User: The target is an RNA polymerase sigma-70 region 2 domain-containing protein from Cytophagales, possibly just one domain of it: MKNEELFLKKLIQNDKAAVKEIFQANVPLLLKYGHRFTNDVSLVDECLVAVFIDLWKNRATLAQNKSIKIYLLETLRHKIEEKLSQLQLKRA

The starting design is a 66-residue minibinder: MSELSEALKTFVKAFAELAKSYSSEELKEIFKKEFGKLIRAENPDYSTEELGEAFLQVLEIIEKAQ

How does it sit?

Reply: Its second and third helices lie against a helical face of the target. Binder F31, F35 and F55 cover a hydrophobic patch made of target V19, F23, V49, F52 and I53. Around it, binder R40, E53 and E63 form salt bridges with target D45, K20 and K16, respectively. All structures and changes in binding here are computed, not measured.

User: Each round builds on the best design so far, the incumbent. The first substitution is L59->F, where the leucine rests on target W56. Is the variant predicted to bind more strongly?

Reply: No, about equally, so the starting design stays. F59 keeps target W56 and reaches K16, while binder L56 loses target V19. The ring seems to fit without adding much.

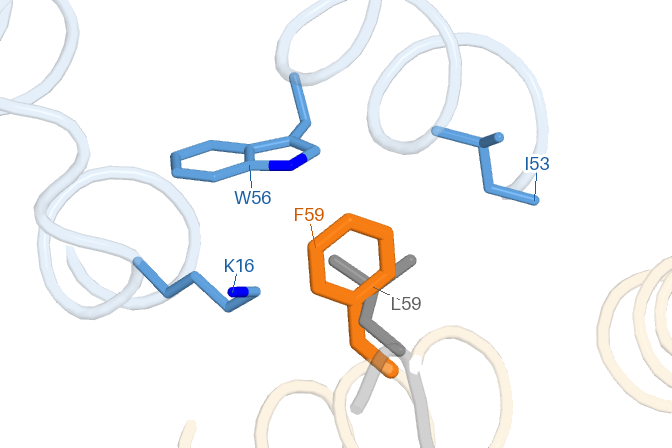
L59->F beside target K16, I53 and W56, with the old side chain gray, the new one orange and target residues blue. Dashes in these pictures mark polar contacts in a single prediction; the text follows the consensus of the predictions, so the two can differ.

User: Next come M1->N, in a loop with no steady target contact, and F31->L, whose ring lies against target V49 and I53. Do they make the modelled binder less effective?

Reply: No, more effective, and this becomes the incumbent. L31 keeps the same partners, binder K28 gains target I53, and N1 stays out of contact. Less bulk at 31 may let the helix settle, though neither substitution is tested alone.

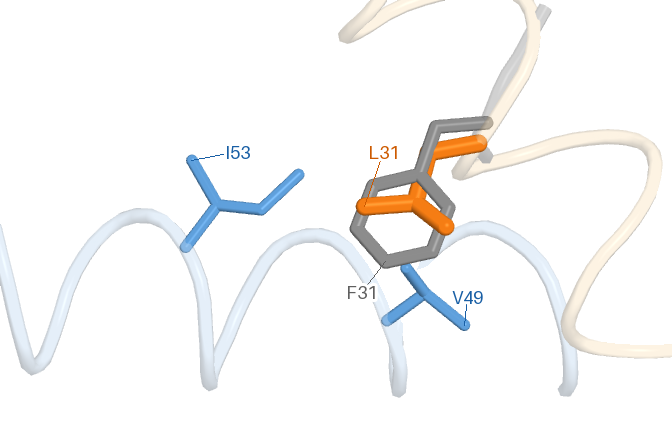
F31->L with target V49 and I53.

User: Take G36->N and G52->Q. Binder G36 grazes target D45 and V49, and G52 grazes target K20, F23 and Q24. How would you classify the predicted effect on binding?

Reply: Greatly decreased, and no reliable pose emerges. Glycine lets helices approach closely, so a side chain at either position may hold the proteins apart.

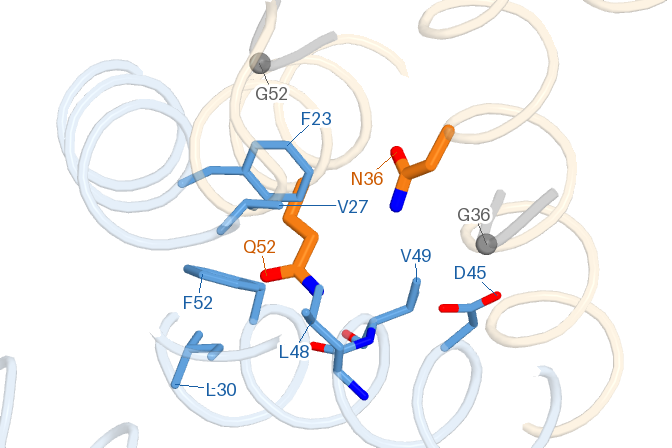
G52->Q and G36->N laid onto the earlier pose, near target residues including F23, D45, V49 and F52.

User: Now L31->F, F35->L and T48->R. Binder L31 touches target V49 and I53, F35 touches target F23 and V49, and T48 touches target Q24. Is this a stronger predicted binder than the incumbent?

Reply: No, weaker. F31 keeps the same partners and R48 adds target P28, but L35 loses target F23. That lost aromatic contact or the restored bulk at 31 could be responsible.

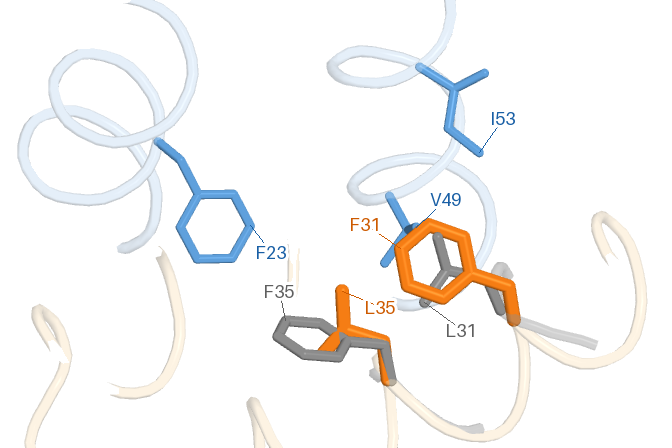
L31->F and F35->L with target F23, V49 and I53.

User: What about R40->K with F55->Y? The arginine touches target V41 and pairs with D45, and the phenylalanine sits against target V19, F23 and F52. Is the binder expected to be less effective?

Reply: Yes, far less, with no dependable placement on the target. Lysine keeps the charge but has less hydrogen-bonding capacity, and tyrosine brings a hydroxyl into a hydrophobic site. This round cannot separate the two.

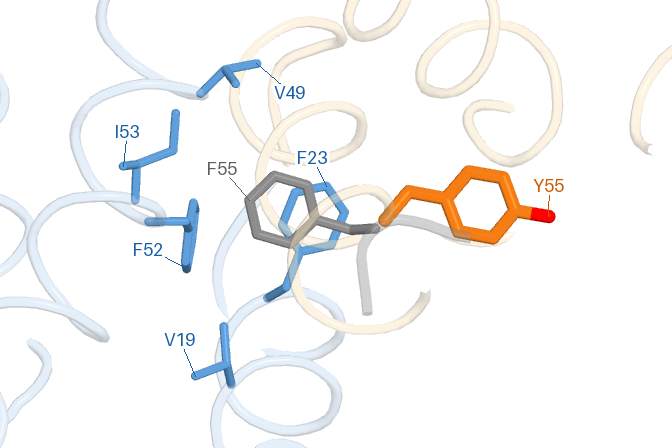
F55->Y laid onto the earlier pose, among target V19, F23, V49, F52 and I53.

User: L31->R replaces the leucine against target V49 and I53. Is computed binding increased, decreased or unchanged?

Reply: Sharply decreased, and the complex has no trustworthy pose. A long, charged side chain probably suits these nonpolar neighbors poorly.

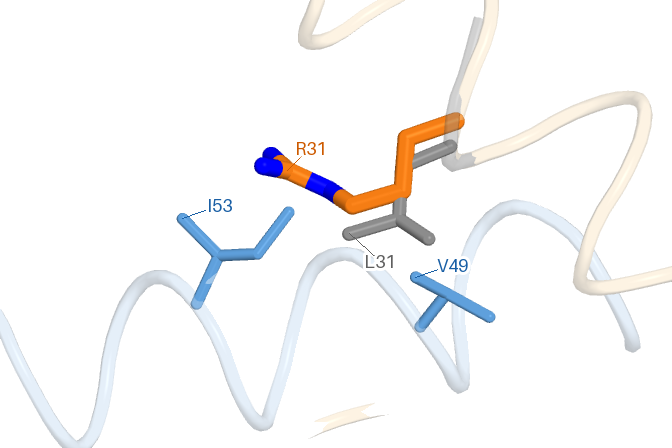
L31->R beside target V49 and I53.

User: Consider E49->A and E53->Y. Binder E49 touches target Q24 and makes a backbone hydrogen bond with it, while E53 forms a salt bridge with target K20. Is predicted binding stronger?

Reply: No, weaker. A49 touches target K20 instead, Y53 only brushes target V19, and nearby packing shifts. Losing both polar links is a plausible cause, though each substitution's share is unknown.

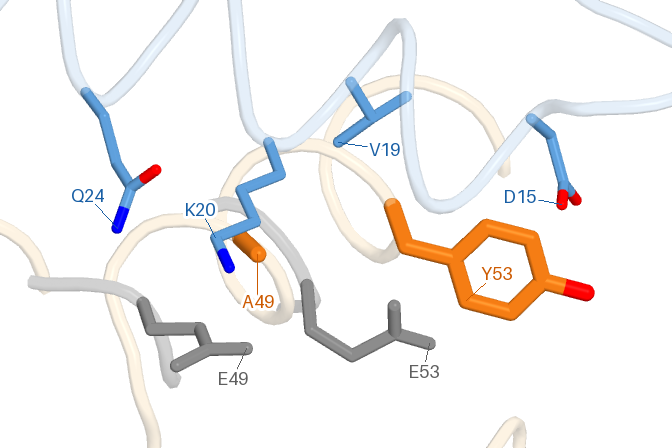
E53->Y and E49->A with target D15, V19, K20 and Q24.

User: L31->S again changes the leucine against target V49 and I53. Does it render the modelled binder less effective?

Reply: No, far more effective, and it becomes the incumbent. S31 scarcely reaches either residue, but binder F55 gains target I53, R40 gains target S42, and I39 moves from target F23 to D45. Given the phenylalanine, leucine and arginine variants, the likely lesson is that a small residue here lets its neighbors seat better.

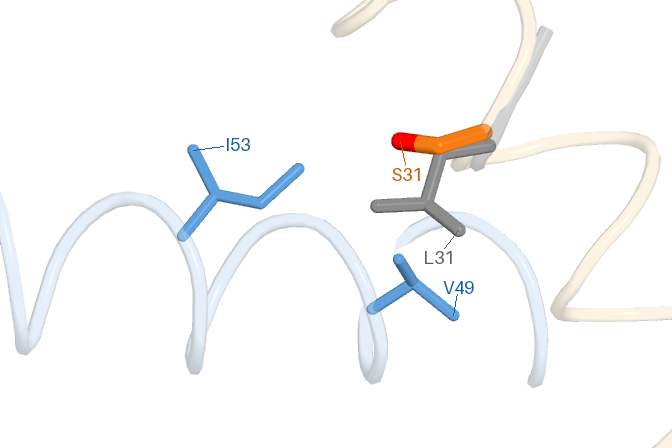
L31->S with target V49 and I53.

User: Next are K28->F, T48->I and L51->M. Binder K28 touches target I53, T48 touches target Q24, and L51 skims target F23. How does the predicted effect classify?

Reply: Essentially unchanged, so the incumbent stays. F28 adds target K57, I48 adds target P28, and M51 packs against target F23, while binder R40 loses target S42. Extra contact evidently need not bring a net gain.

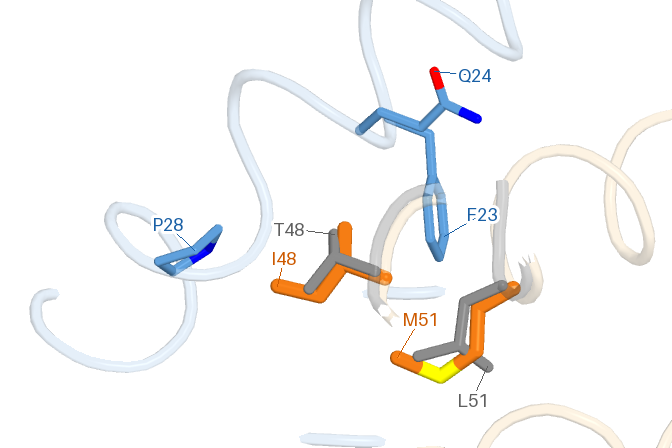
T48->I and L51->M near target F23, Q24 and P28.

User: Now K33->Y, R40->A and F55->Y. Binder K33 touches target E46, R40 lies along target V41 and S42 and pairs with D45, and F55 meets target V19, F23, F52 and I53. Is the variant a stronger binder in the prediction?

Reply: No, much weaker, and it finds no convincing pose. Two positive charges vanish beside acidic target residues. Y55 also recurs from an earlier collapse, making it a suspect, though not an isolated one.

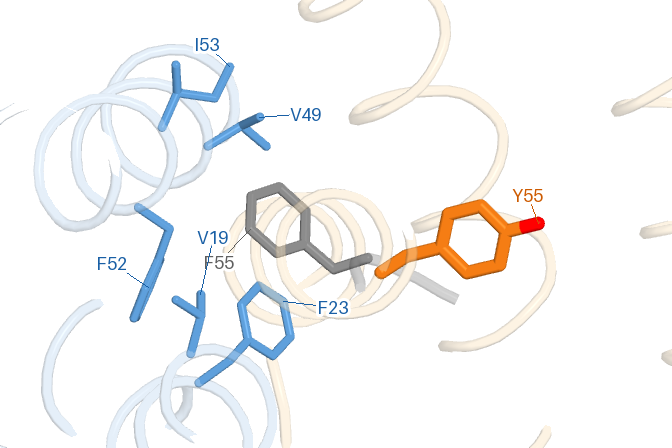
F55->Y laid onto the earlier pose, with target V19, F23, V49, F52 and I53.

User: F35->L alone replaces the ring against target F23 and V49. Is the binder predicted to be less effective?

Reply: Yes, much less. L35 holds target V49 but loses F23, and binder R40 slips off target S42. The ring appears necessary to span the patch, which leucine cannot do.

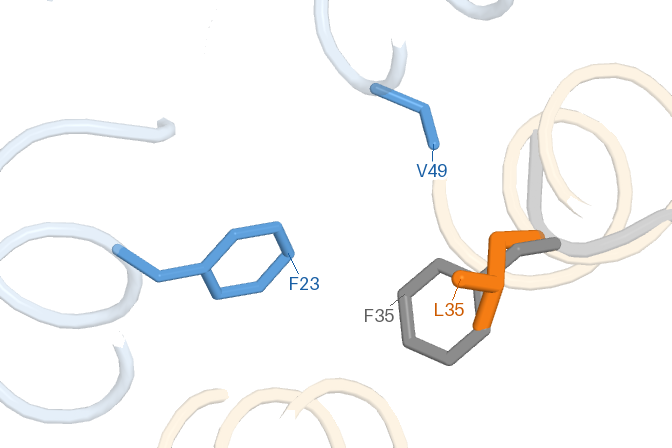
F35->L with target F23 and V49.

User: A54->T changes a third-helix residue with no steady target contact. Is predicted binding increased, decreased or unchanged?

Reply: Decreased. T54 makes no steady contact either, so the contacts do not explain it. Threonine's branched side chain suits helices less than alanine, which may matter beside binder F55.

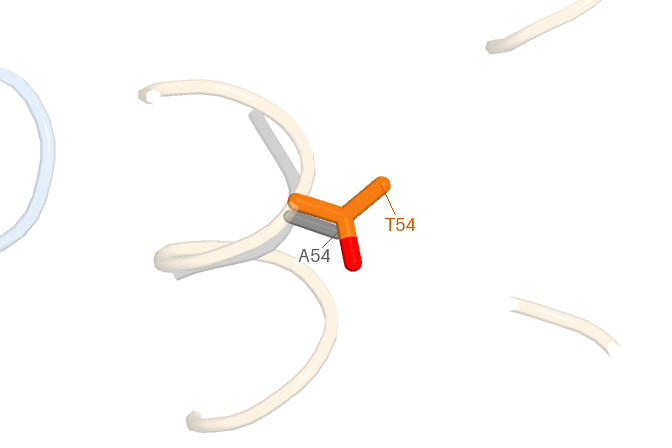
A54->T, with no target residue close enough to be drawn.

User: K32->I replaces a lysine lying on target A50 and I53. Is it expected to bind more strongly than the incumbent?

Reply: No, equivalently, so it is not kept. I32 retains both partners and adds target E46, which binder K33 loses. The lysine's charge seems dispensable here.

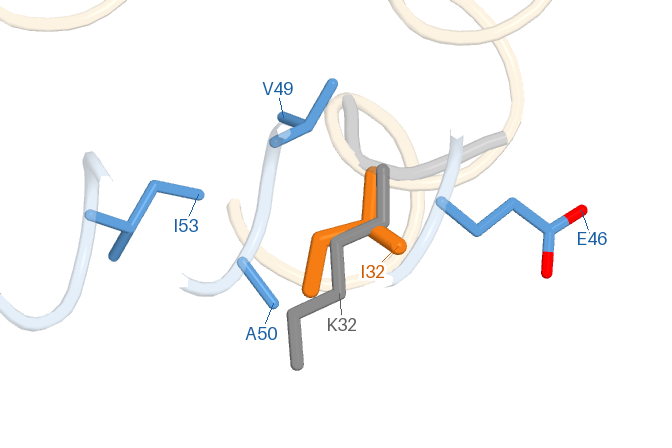
K32->I with target E46, V49, A50 and I53.

User: E60->A shortens a glutamate that rests against target K16. Does that make the computed binder less effective?

Reply: Yes, less effective. A60 still touches target K16, but without an opposite charge, which may explain the drop. Farther away, binder K33 loses target E46, and R40 loses its salt bridge with target D45.

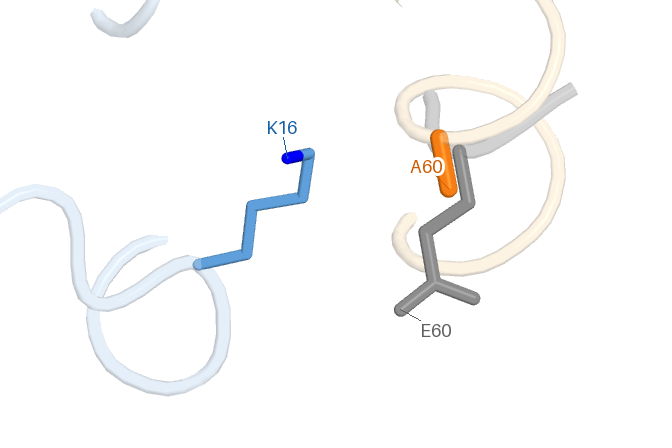
E60->A beside target K16.

User: F55->Y now comes alone, at the ring against target V19, F23, F52 and I53. How would you classify its predicted effect?

Reply: Binding is greatly decreased, with no credible pose. The only addition is a hydroxyl, which probably lacks room or a hydrogen-bond partner in this nonpolar site. It could account for both earlier collapses involving Y55, so those say little about binder R40 or K33.

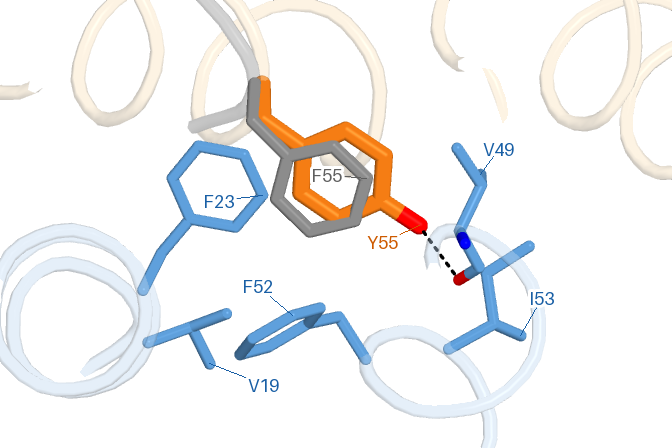
F55->Y among target V19, F23, V49, F52 and I53.

User: Take K32->I, T48->I and E63->D. Binder K32 touches target A50 and I53, and T48 touches target Q24. Binder E63 lies against target K16 and W56, with a salt bridge to the first and a hydrogen bond to the second. Is predicted binding stronger?

Reply: Yes, stronger, making this the incumbent. I32 adds target E46, I48 spreads over target F23, Q24 and V27, and D63 keeps both polar links with a shorter side chain. The gain comes although binder R40 loses its salt bridge. I32 alone changes little, as does I48 in its earlier combination, so D63 or the substitutions acting together may be the cause.

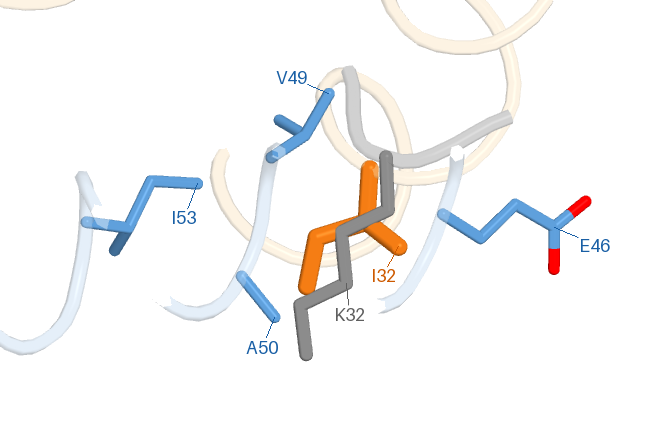
K32->I near target E46, V49, A50 and I53.

User: K64->A changes a lysine with no steady target contact. Is the modelled binder less effective?

Reply: No, equally effective, and the incumbent stays. A64 is also out of contact, so this side chain probably contributes little.

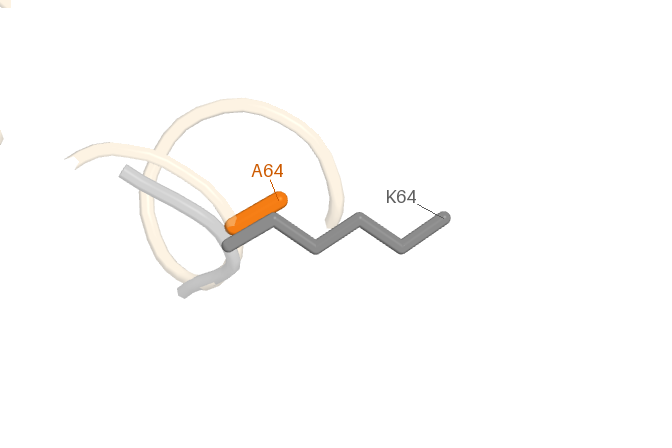
K64->A, with no target residue near enough to be drawn.

User: Now F35->L, R40->A and E42->Q. Binder F35 touches target F23 and V49, R40 touches target V41, S42 and D45, and E42 sits in a loop without steady contact. Is predicted binding increased, decreased or unchanged?

Reply: Greatly decreased. L35 merely grazes target I53, neither A40 nor Q42 holds a contact, and binder I39 loses target L31. Since F35->L is very costly alone, the other substitutions cannot be judged.

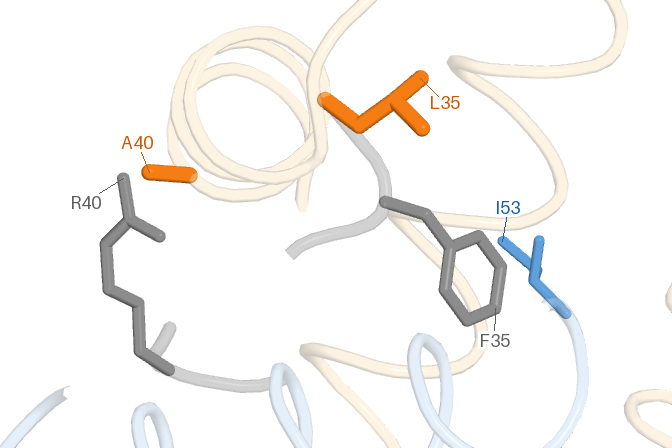
R40->A and F35->L near target I53, with the old binder laid onto the new pose.

User: Which design is best overall, and what does this target want?

Reply: The best carries M1->N, F31->S, K32->I, T48->I and E63->D. It is predicted to bind far better than the start, with a confidently modelled interface.

Its sequence is: NSELSEALKTFVKAFAELAKSYSSEELKEISIKEFGKLIRAENPDYSIEELGEAFLQVLEIIDKAQ

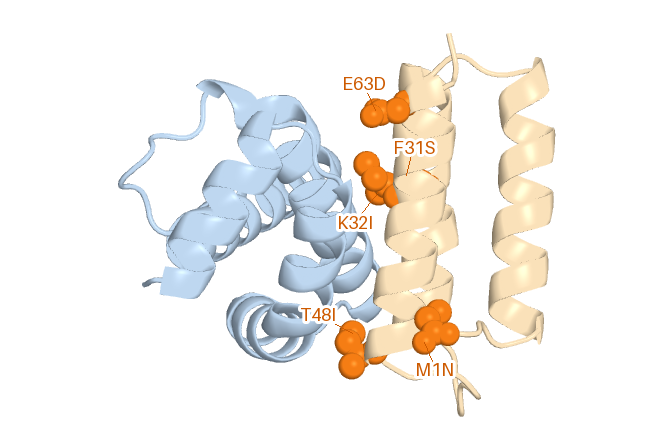
The final complex, with the target pale blue, the binder pale orange and side chains that differ from the start as orange spheres.

The predictions favor phenylalanines at binder 35 and 55, covering target V19, F23, V49, F52 and I53, with a small residue such as serine at binder 31. They also favor acidic residues at binder 60 and 63 facing target K16, and probably at 53 facing target K20. Isoleucines at binder 32 and 48 suit the rim, though neither shows a benefit of its own. Binder R40 lies along target V41, S42 and D45, but its importance is never isolated.

The predictions argue against tyrosine at binder 55, leucine at 35, bulky residues at 31, especially arginine, threonine at 54, and enlarging the glycines at 36 and 52 together.